How does a binder grip a surface that mixes acidic side chains, a few hydrophobic ones and the backbone of a strand? Charges need partners or water, hydrophobic groups need cover, and backbone hydrogen bonds need close alignment. That was the problem posed to a nanobody by this site on archease, a protein from the Terrabacteria group.

Here was the target: MTRFDIIDHTADAGIVAYGNDLREAFANAAYGMFSLVAELNGIGEGSCHEVNVEATDQEALLVAWLNELLYLFDVERVIFHRFDIIELENNRLQAKAYGEKIDKSRHLLKTEVKAATYHSLKIEKENGFRIQVILDM

And here was the starting nanobody: QGQLVESGGGLVQPGGSLRLSCADAGDGFSDYVMAWYRQAPGKERELVARIYPGGAKVYADFVKGRFTISRDNAKSTLYLQMNSLKPEDTAMYYCARYKVKDPTYEYWGQGTRVTVSA

Structure prediction before any mutation:
């Protein structure tokens, strides 16, 4: 099953992430976002960061999840490529993000992603979950 | 930078509570991600909690439900309610802000000291 697809708009890119459940869709949304940031094949897992988020609804939870990962990328200088959603219920998320410190001699950085946005944001359930998120690049 | 001023620290017994405040004299408080960091003697600074403009909250693992971050946009003030305090929580506590699109920090005030002594 496809983990995500890229949506290409005139000014900004978006992604559509898929999952059999919401945890998988959230993990694949993060994976899709970081696939725009860097080539993820070959990224090691020497770094692990725990993320604990609470929000008022699922859309806010998703946006905060993605923006927290972008924050950690910027300040910890870690490229994440694997996301383990430990808990996702009652508008709370606990996850571990795995990756490694940026090494420009080994890593291929692609596009800057500045933020995940609420623009055209969708979380839909049919036989599985589909997340649409527009990214500010 | 003198735009963020922390207060509310003090000496407290283990199991006690404190409420920290951070006044933001700058413009646009409601648009910023706000955070509390702490630094114990001889330790690296570490995140305690973060709150996004839309109200989403992020907590460090060691918080384990003991602390609650909140904001009052009308008063341009950030809060940290700290309950069930432990000696390990002894540190200088700093507030910080950044914009989601530009996570360059502008701030560390003088901080406010929290001492949890047996």
């Amino acid at each position: 099953m496809t983990r995500f697809d890229i949506i290409d708009h005139t000014a900004d890119a978006g992604i559509v992430a898929y999952g059999n459940d919401l945890r998988e869709a959230f993990a694949n949304a993060a994976y899709g976002m970081f696939s725009l940031v860097a080539e993820l094949n070959g990224i090691g897992e020497g770094s692990c960061h725990e993320v604990n988020v609470e929000a008022t609804d699922q859309e806010a939870l998703l946006v905060a999840w993605l923006n927290e990962l972008l924050y950690l990328f910027d300040v910890e200088r870690v490229i994440f490529h694997r996301f383990d959603i430990i808990e996702l219920e009652n508008n709370r998320l606990q996850a571990k993000a795995y990756g490694e410190k940026i090494d420009k001699s080994r890593h291929l950085l692609k596009t800057e992603v500045k933020a995940a946005t609420y623009h055209s944001l969708k979380i839909e359930k049919e036989n599985g979950f589909r997340i649409q998120v527009i990214l500010d690049m | 930078q003198g735009q963020l001023v922390e207060s509310g620290g003090g000496l407290v017994q283990p199991g006690g509570s404190l409420r920290l405040s951070c006044a933001d004299a700058g413009d646009g408080f409601s648009d910023y991600v706000m955070a509390w960091y702490r630094q114990a003697p001889g330790k690296e600074r570490e995140l305690v909690a973060r709150i996004y403009p839309g109200g989403a909250k992020v907590y460090a693992d060691f918080v384990k439900g003991r602390f609650t971050i909140s904001r009052d946009n009308a008063k341009s003030t950030l809060y940290l309610q700290m309950n069930s305090l432990k000696p390990e929580d002894t540190a200088m506590y700093y507030c910080a802000r950044y914009k989601v699109k530009d996570p360059t920090y502008e701030y560390w005030g003088q901080g406010t000291r929290v001492t949890v002594s047996a």

All the structures and binding effects came from computation, not measurement. Residues are numbered sequentially along each chain, without an antibody numbering scheme.

Let's get our bearings. The binder's CDR2 ran alongside a target strand carrying N52, V53 and E54. CDR2, CDR3 and the framework together met a target helix carrying N67, E68, Y71 and D74, and CDR3 also reached target D136. A script chose the replacements, making each on the best design so far.

## Round 1: V58T

We began in CDR2 with V58T, where the binder's valine rested against target V53 and E68. Predicted affinity fell sharply, and the valine stayed. The variant could not be placed on the target with confidence, so we had no new contacts to read. Threonine has nearly the shape of valine, which suggests that the trouble lay in exchanging a methyl group for a hydroxyl.

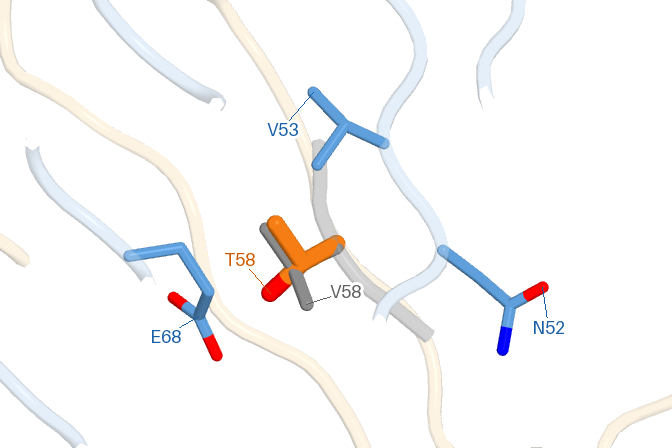
V58T near target N52, V53 and E68, with the old side chain in gray, the new one in orange and target residues in blue. The close-ups each come from a single predicted structure, whose polar contacts are dashed; some don't hold up in repeat predictions, and the text doesn't count them.

## Round 2: K57M

Next door, K57M changed a binder lysine whose backbone was hydrogen-bonded to the backbone of target E54. The replacement was predicted to be neutral and was not kept. Methionine made the same bond, as we might expect of a contact that needs no side-chain atoms.

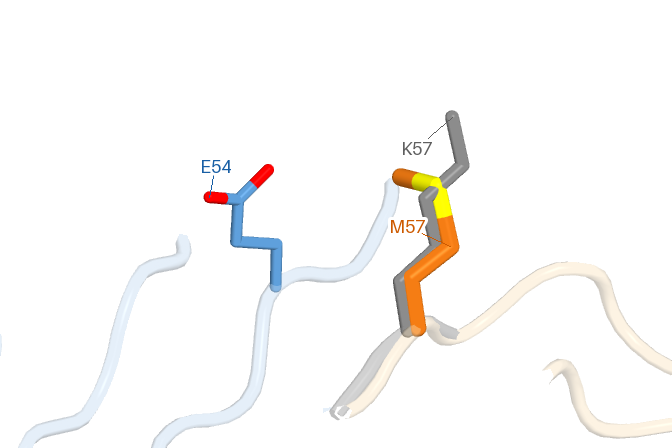
K57M beside target E54.

## Round 3: P103A

Over in CDR3, P103A replaced a proline that lay against target Y71 and D74. This was predicted to destabilize the complex, so the proline remained. Alanine still touched D74 but no longer Y71, and binder K101 stopped packing against target D136. The proline ring probably supplied both contact surface and a restraint on the loop's shape.

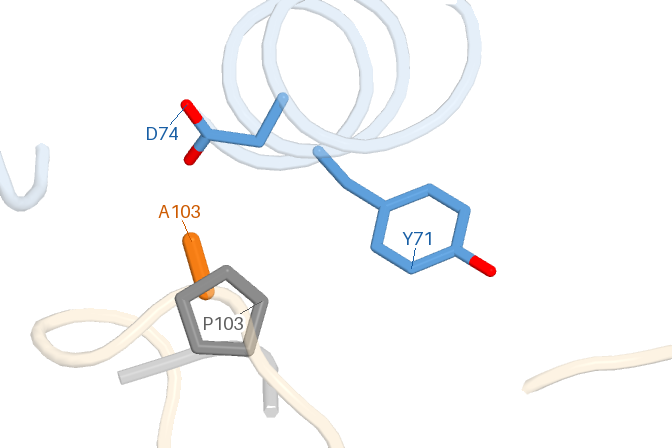
P103A with target Y71 and D74.

## Round 4: Y52V

The binder's Y52, in CDR2, leaned on target N67 and hydrogen-bonded to both the backbone and side chain of target E68. With Y52V, predicted affinity fell, and the variant was dropped. Valine found no lasting contact, and in CDR3, binder V100, K101 and Y105 lost their packing against target N67, D136 and Y71, respectively. A short, nonpolar side chain cannot make tyrosine's hydrogen bonds, and their loss may have shifted how the whole binder sat.

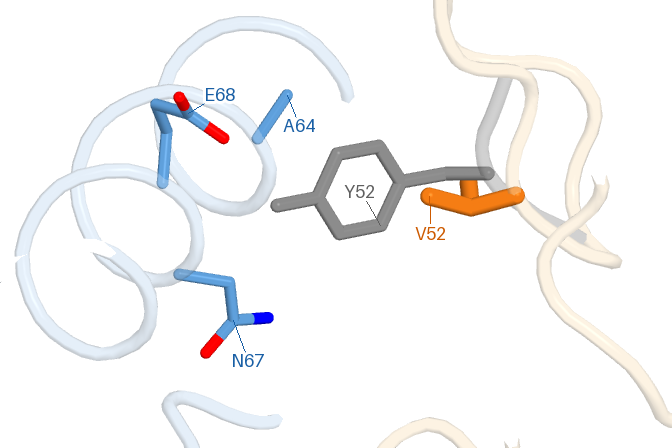
Y52V facing target A64, N67 and E68.

## Round 5: Y59R

Y59R changed another CDR2 tyrosine, which hydrogen-bonded through its backbone to target N52 and rested on target E54. Predicted affinity rose, making this the best design so far. Arginine kept the backbone-to-backbone bond with N52 and now packed against that residue, giving up the other bond to N52 and the E54 contact. Its long side chain may have fitted the strand better, and its positive charge may have suited the acidic surroundings, although no salt bridge appeared.

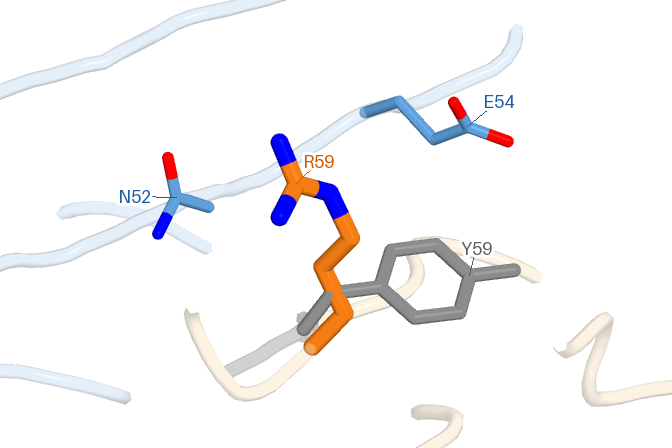
Y59R alongside target N52 and E54.

## Round 6: V58S

With Y59R carried forward, V58S revisited the valine that touched target V53 and E68. The replacement was predicted to be deleterious and was discarded. Serine formed a hydrogen bond to E68 but lost the packing against both residues. Taken with threonine, this suggested that nonpolar contact was worth more here than a hydroxyl.

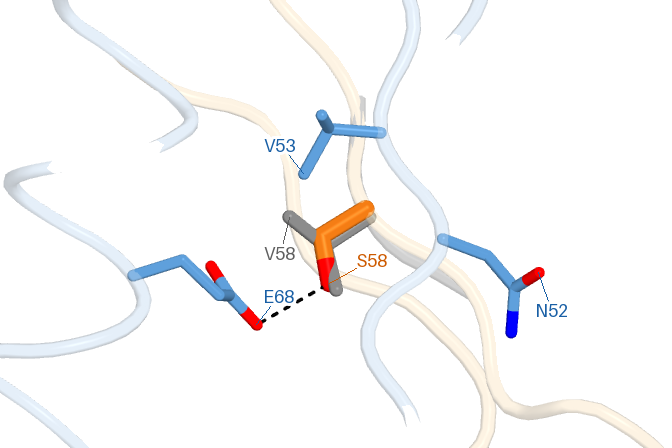
V58S among target N52, V53 and E68.

## Round 7: Y98M

In CDR3, Y98M put a flexible chain in place of a ring that sat against target Y71. It was predicted to destabilize the complex greatly, and tyrosine was retained. Methionine made no stable contact with the target. Binder Y52 also lost its bond to the target E68 backbone, while binder V100 and K101 lost their packing on target N67 and D136. The contact between the two tyrosines seems to have steadied much of the interface.

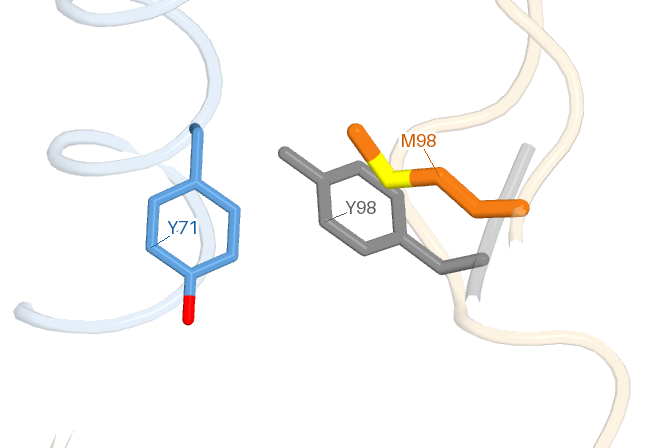
Y98M next to target Y71.

## Round 8: Y52R

What about a positive charge near target E68? Y52R put one in place of the tyrosine that bonded to that glutamate and touched target N67. Predicted affinity fell steeply, leaving the best design so far unchanged. No reliable binding arrangement emerged. Presumably an opposite charge could not substitute for the shape of the ring and the placement of its hydroxyl.

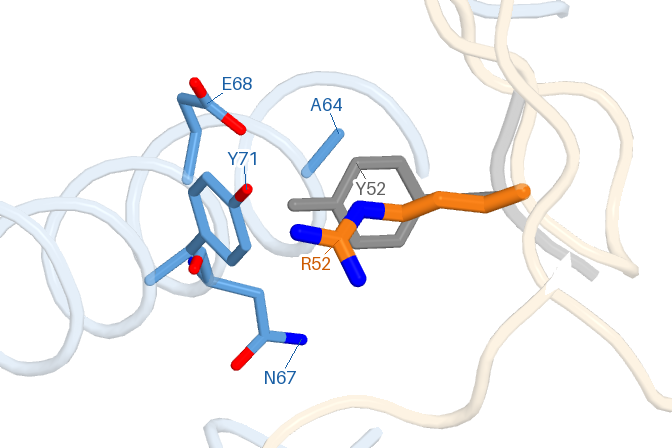
Y52R with target A64, N67, E68 and Y71.

## Round 9: K101R

Binder K101, in CDR3, formed a salt bridge with target D136 and packed against both it and target K114. K101R was predicted to stabilize the complex, and it joined Y59R in the best design so far. Arginine preserved the salt bridge and packing at D136, though its charge sat close to the like charge of K114. Its broad guanidinium group may have engaged the carboxylate well enough to outweigh that repulsion.

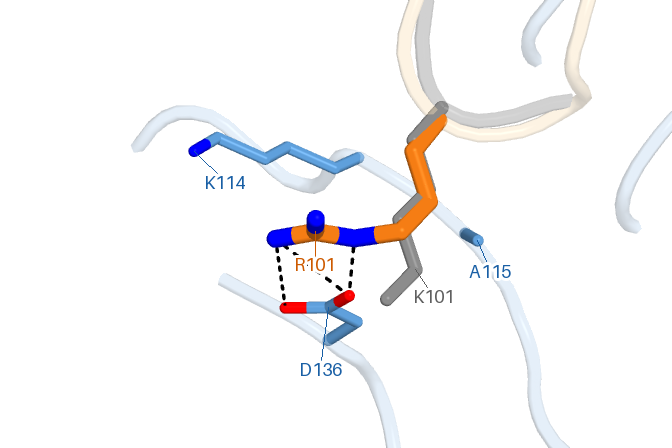
K101R near target K114, A115 and D136.

## Round 10: V100R

One position earlier in the loop, V100R replaced a valine that nestled against target N67. This was predicted to be strongly deleterious, so the valine stayed. The new arginine lost N67 and only grazed target K114. Binder R101 no longer sat close to K114, and binder P103 came off target Y71. A long, positive side chain near a target lysine probably disturbed the loop where a compact one had fitted.

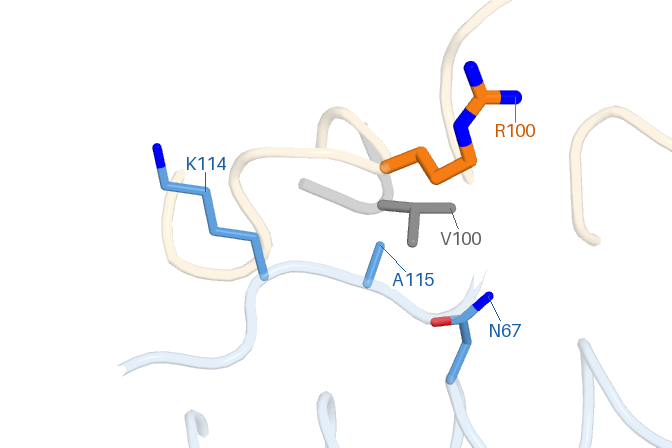
V100R with target N67, K114 and A115.

## Round 11: G28N

G28N took us to CDR1, and to a glycine with no persistent target contact. Predicted affinity hardly moved, and the replacement was not adopted. Asparagine found no steady partner either, so the position probably lay too far from the target to matter much.

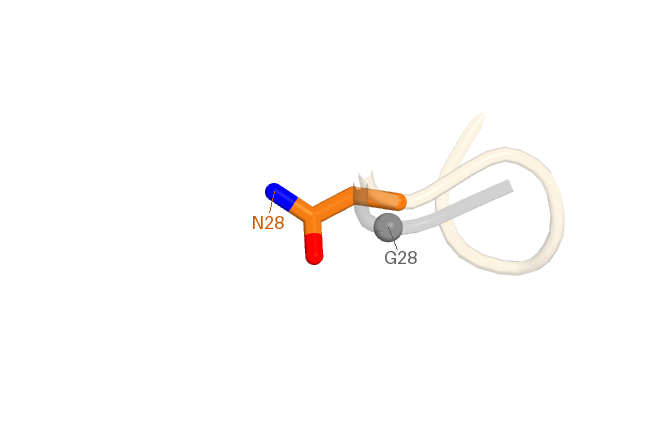
G28N, with no target residue near enough to be drawn.

## Round 12: K57H

Back in CDR2, binder K57 by now packed against target E54 as well as pairing with its backbone. K57H was predicted to destabilize the complex severely and was set aside. Yet histidine kept both contacts and even added a hydrogen bond to E54. The contacts did not explain this result, a reminder that an extra bond need not mean a better design.

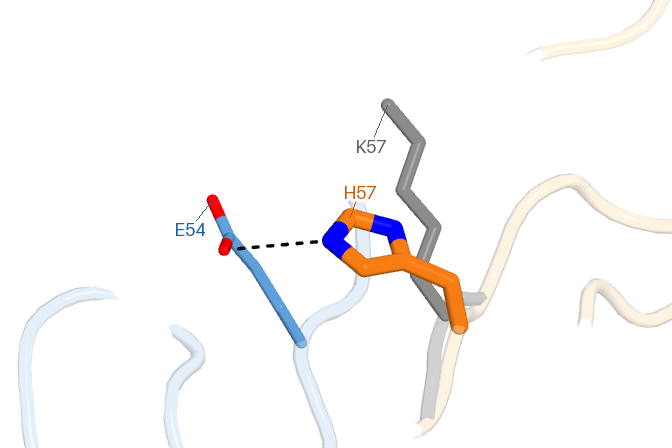
K57H beside target E54.

## Round 13: K57R

K57R replaced the same lysine, with its backbone bond and packing at target E54. The change was predicted to be neutral, so lysine remained. Arginine held the backbone bond and traded the packing for a salt bridge with E54, while binder R59 came near the like charge of target R92. Those gains and costs may simply have cancelled.

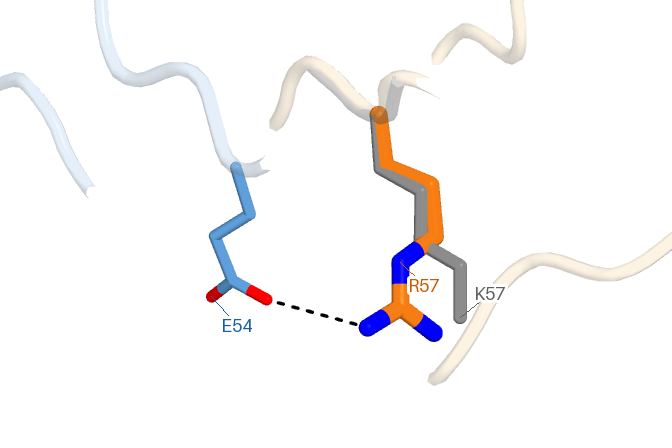
K57R next to target E54.

## Round 14: R59Q

R59Q removed the charge from the binder arginine that lay against target N52 and paired with its backbone. There was a large fall in predicted affinity, and arginine was kept. Glutamine held only the backbone bond. Elsewhere, binder K57 lost its packing on target E54, and binder R101 drew away from target K114. At target Y71, binder E106 lost a hydrogen bond while binder Y105 gained packing. Arginine's reach or charge may therefore have helped to position the binder as a whole.

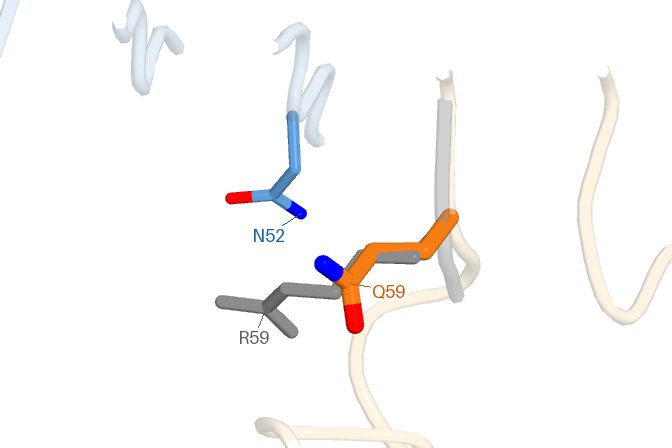
R59Q alongside target N52.

## Round 15: Y52N

Y52N offered a small polar side chain in place of the binder tyrosine that contacted target N67 and bonded to E68. It was predicted to be highly deleterious and went no further. The modelled complex was too uncertain to show contacts. Asparagine can form hydrogen bonds, but like valine and arginine it lacks a rigid ring to hold a hydroxyl at a distance, which was probably what this position needed.

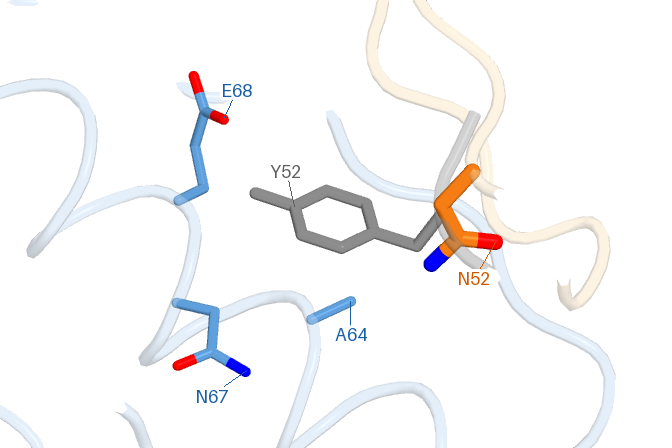
Y52N facing target A64, N67 and E68.

## Round 16: Y105K

Y105K changed a CDR3 tyrosine that had touched target Y71 at the start but had no consistent target contact in the best design so far. The replacement was predicted to be beneficial and was carried forward. Lysine had no consistent contact either, so the contacts gave no explanation. Longer-range attraction to this acidic site was one possibility.

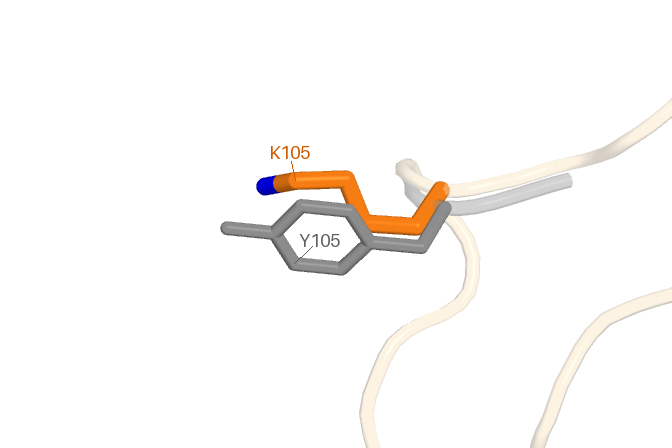
Y105K, with no target residue close enough to appear.

## Round 17: R59N

R59N shortened the CDR2 arginine that packed against target N52 and shared a backbone hydrogen bond with it. Predicted affinity fell, and the arginine stayed. Asparagine kept that bond and made another from its backbone to N52, but the packing disappeared. As with glutamine, a neutral amide apparently could not make up for arginine's length or charge.

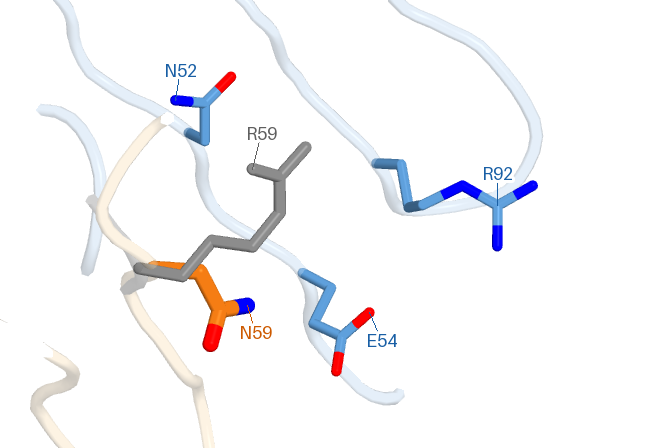
R59N near target N52, E54 and R92.

## The design and its lessons

The best design overall carried Y59R, K101R and Y105K: QGQLVESGGGLVQPGGSLRLSCADAGDGFSDYVMAWYRQAPGKERELVARIYPGGAKVRADFVKGRFTISRDNAKSTLYLQMNSLKPEDTAMYYCARYKVRDPTKEYWGQGTRVTVSA

Its predicted affinity was far above that of the starting nanobody, and its interface was modelled with confidence.

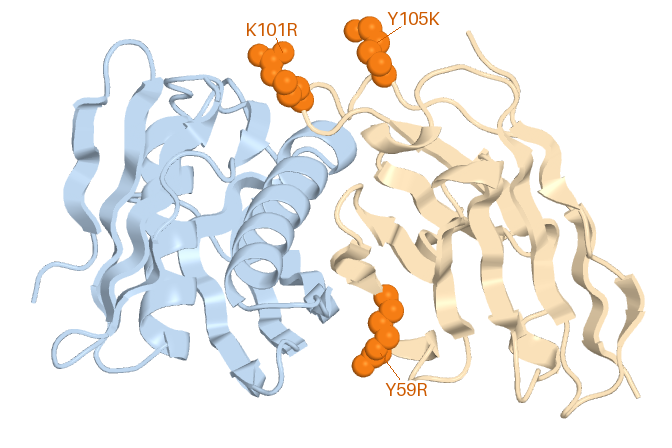
The whole final complex, with the target in pale blue, the binder in pale orange and side chains that differ from the start as orange spheres.

So what did this target want? Along its helix, the predictions favored binder tyrosines at 52, against target N67 and E68, and at 98, against target Y71. They also favored the binder's compact, nonpolar V58, V100 and P103. Binder R50 formed a salt bridge to target E68 and binder Y37 hydrogen-bonded to target Y71, though neither was varied.

Along the target strand, binder positions 57 and 59 paired with the backbone of E54 and N52. Position 57 accepted the long, flexible lysine, methionine or arginine, while 59 did best with arginine. The predictions also favored arginine at binder position 101, opposite target D136, and lysine at 105, where it had no steady partner.

Positive charge was no general recipe, however, because the predictions went strongly against arginine at binder positions 52 and 100. They also argued for avoiding a hydroxyl at 58, histidine at 57, an amide at 59, and the loss of the rings at 52, 98 and 103.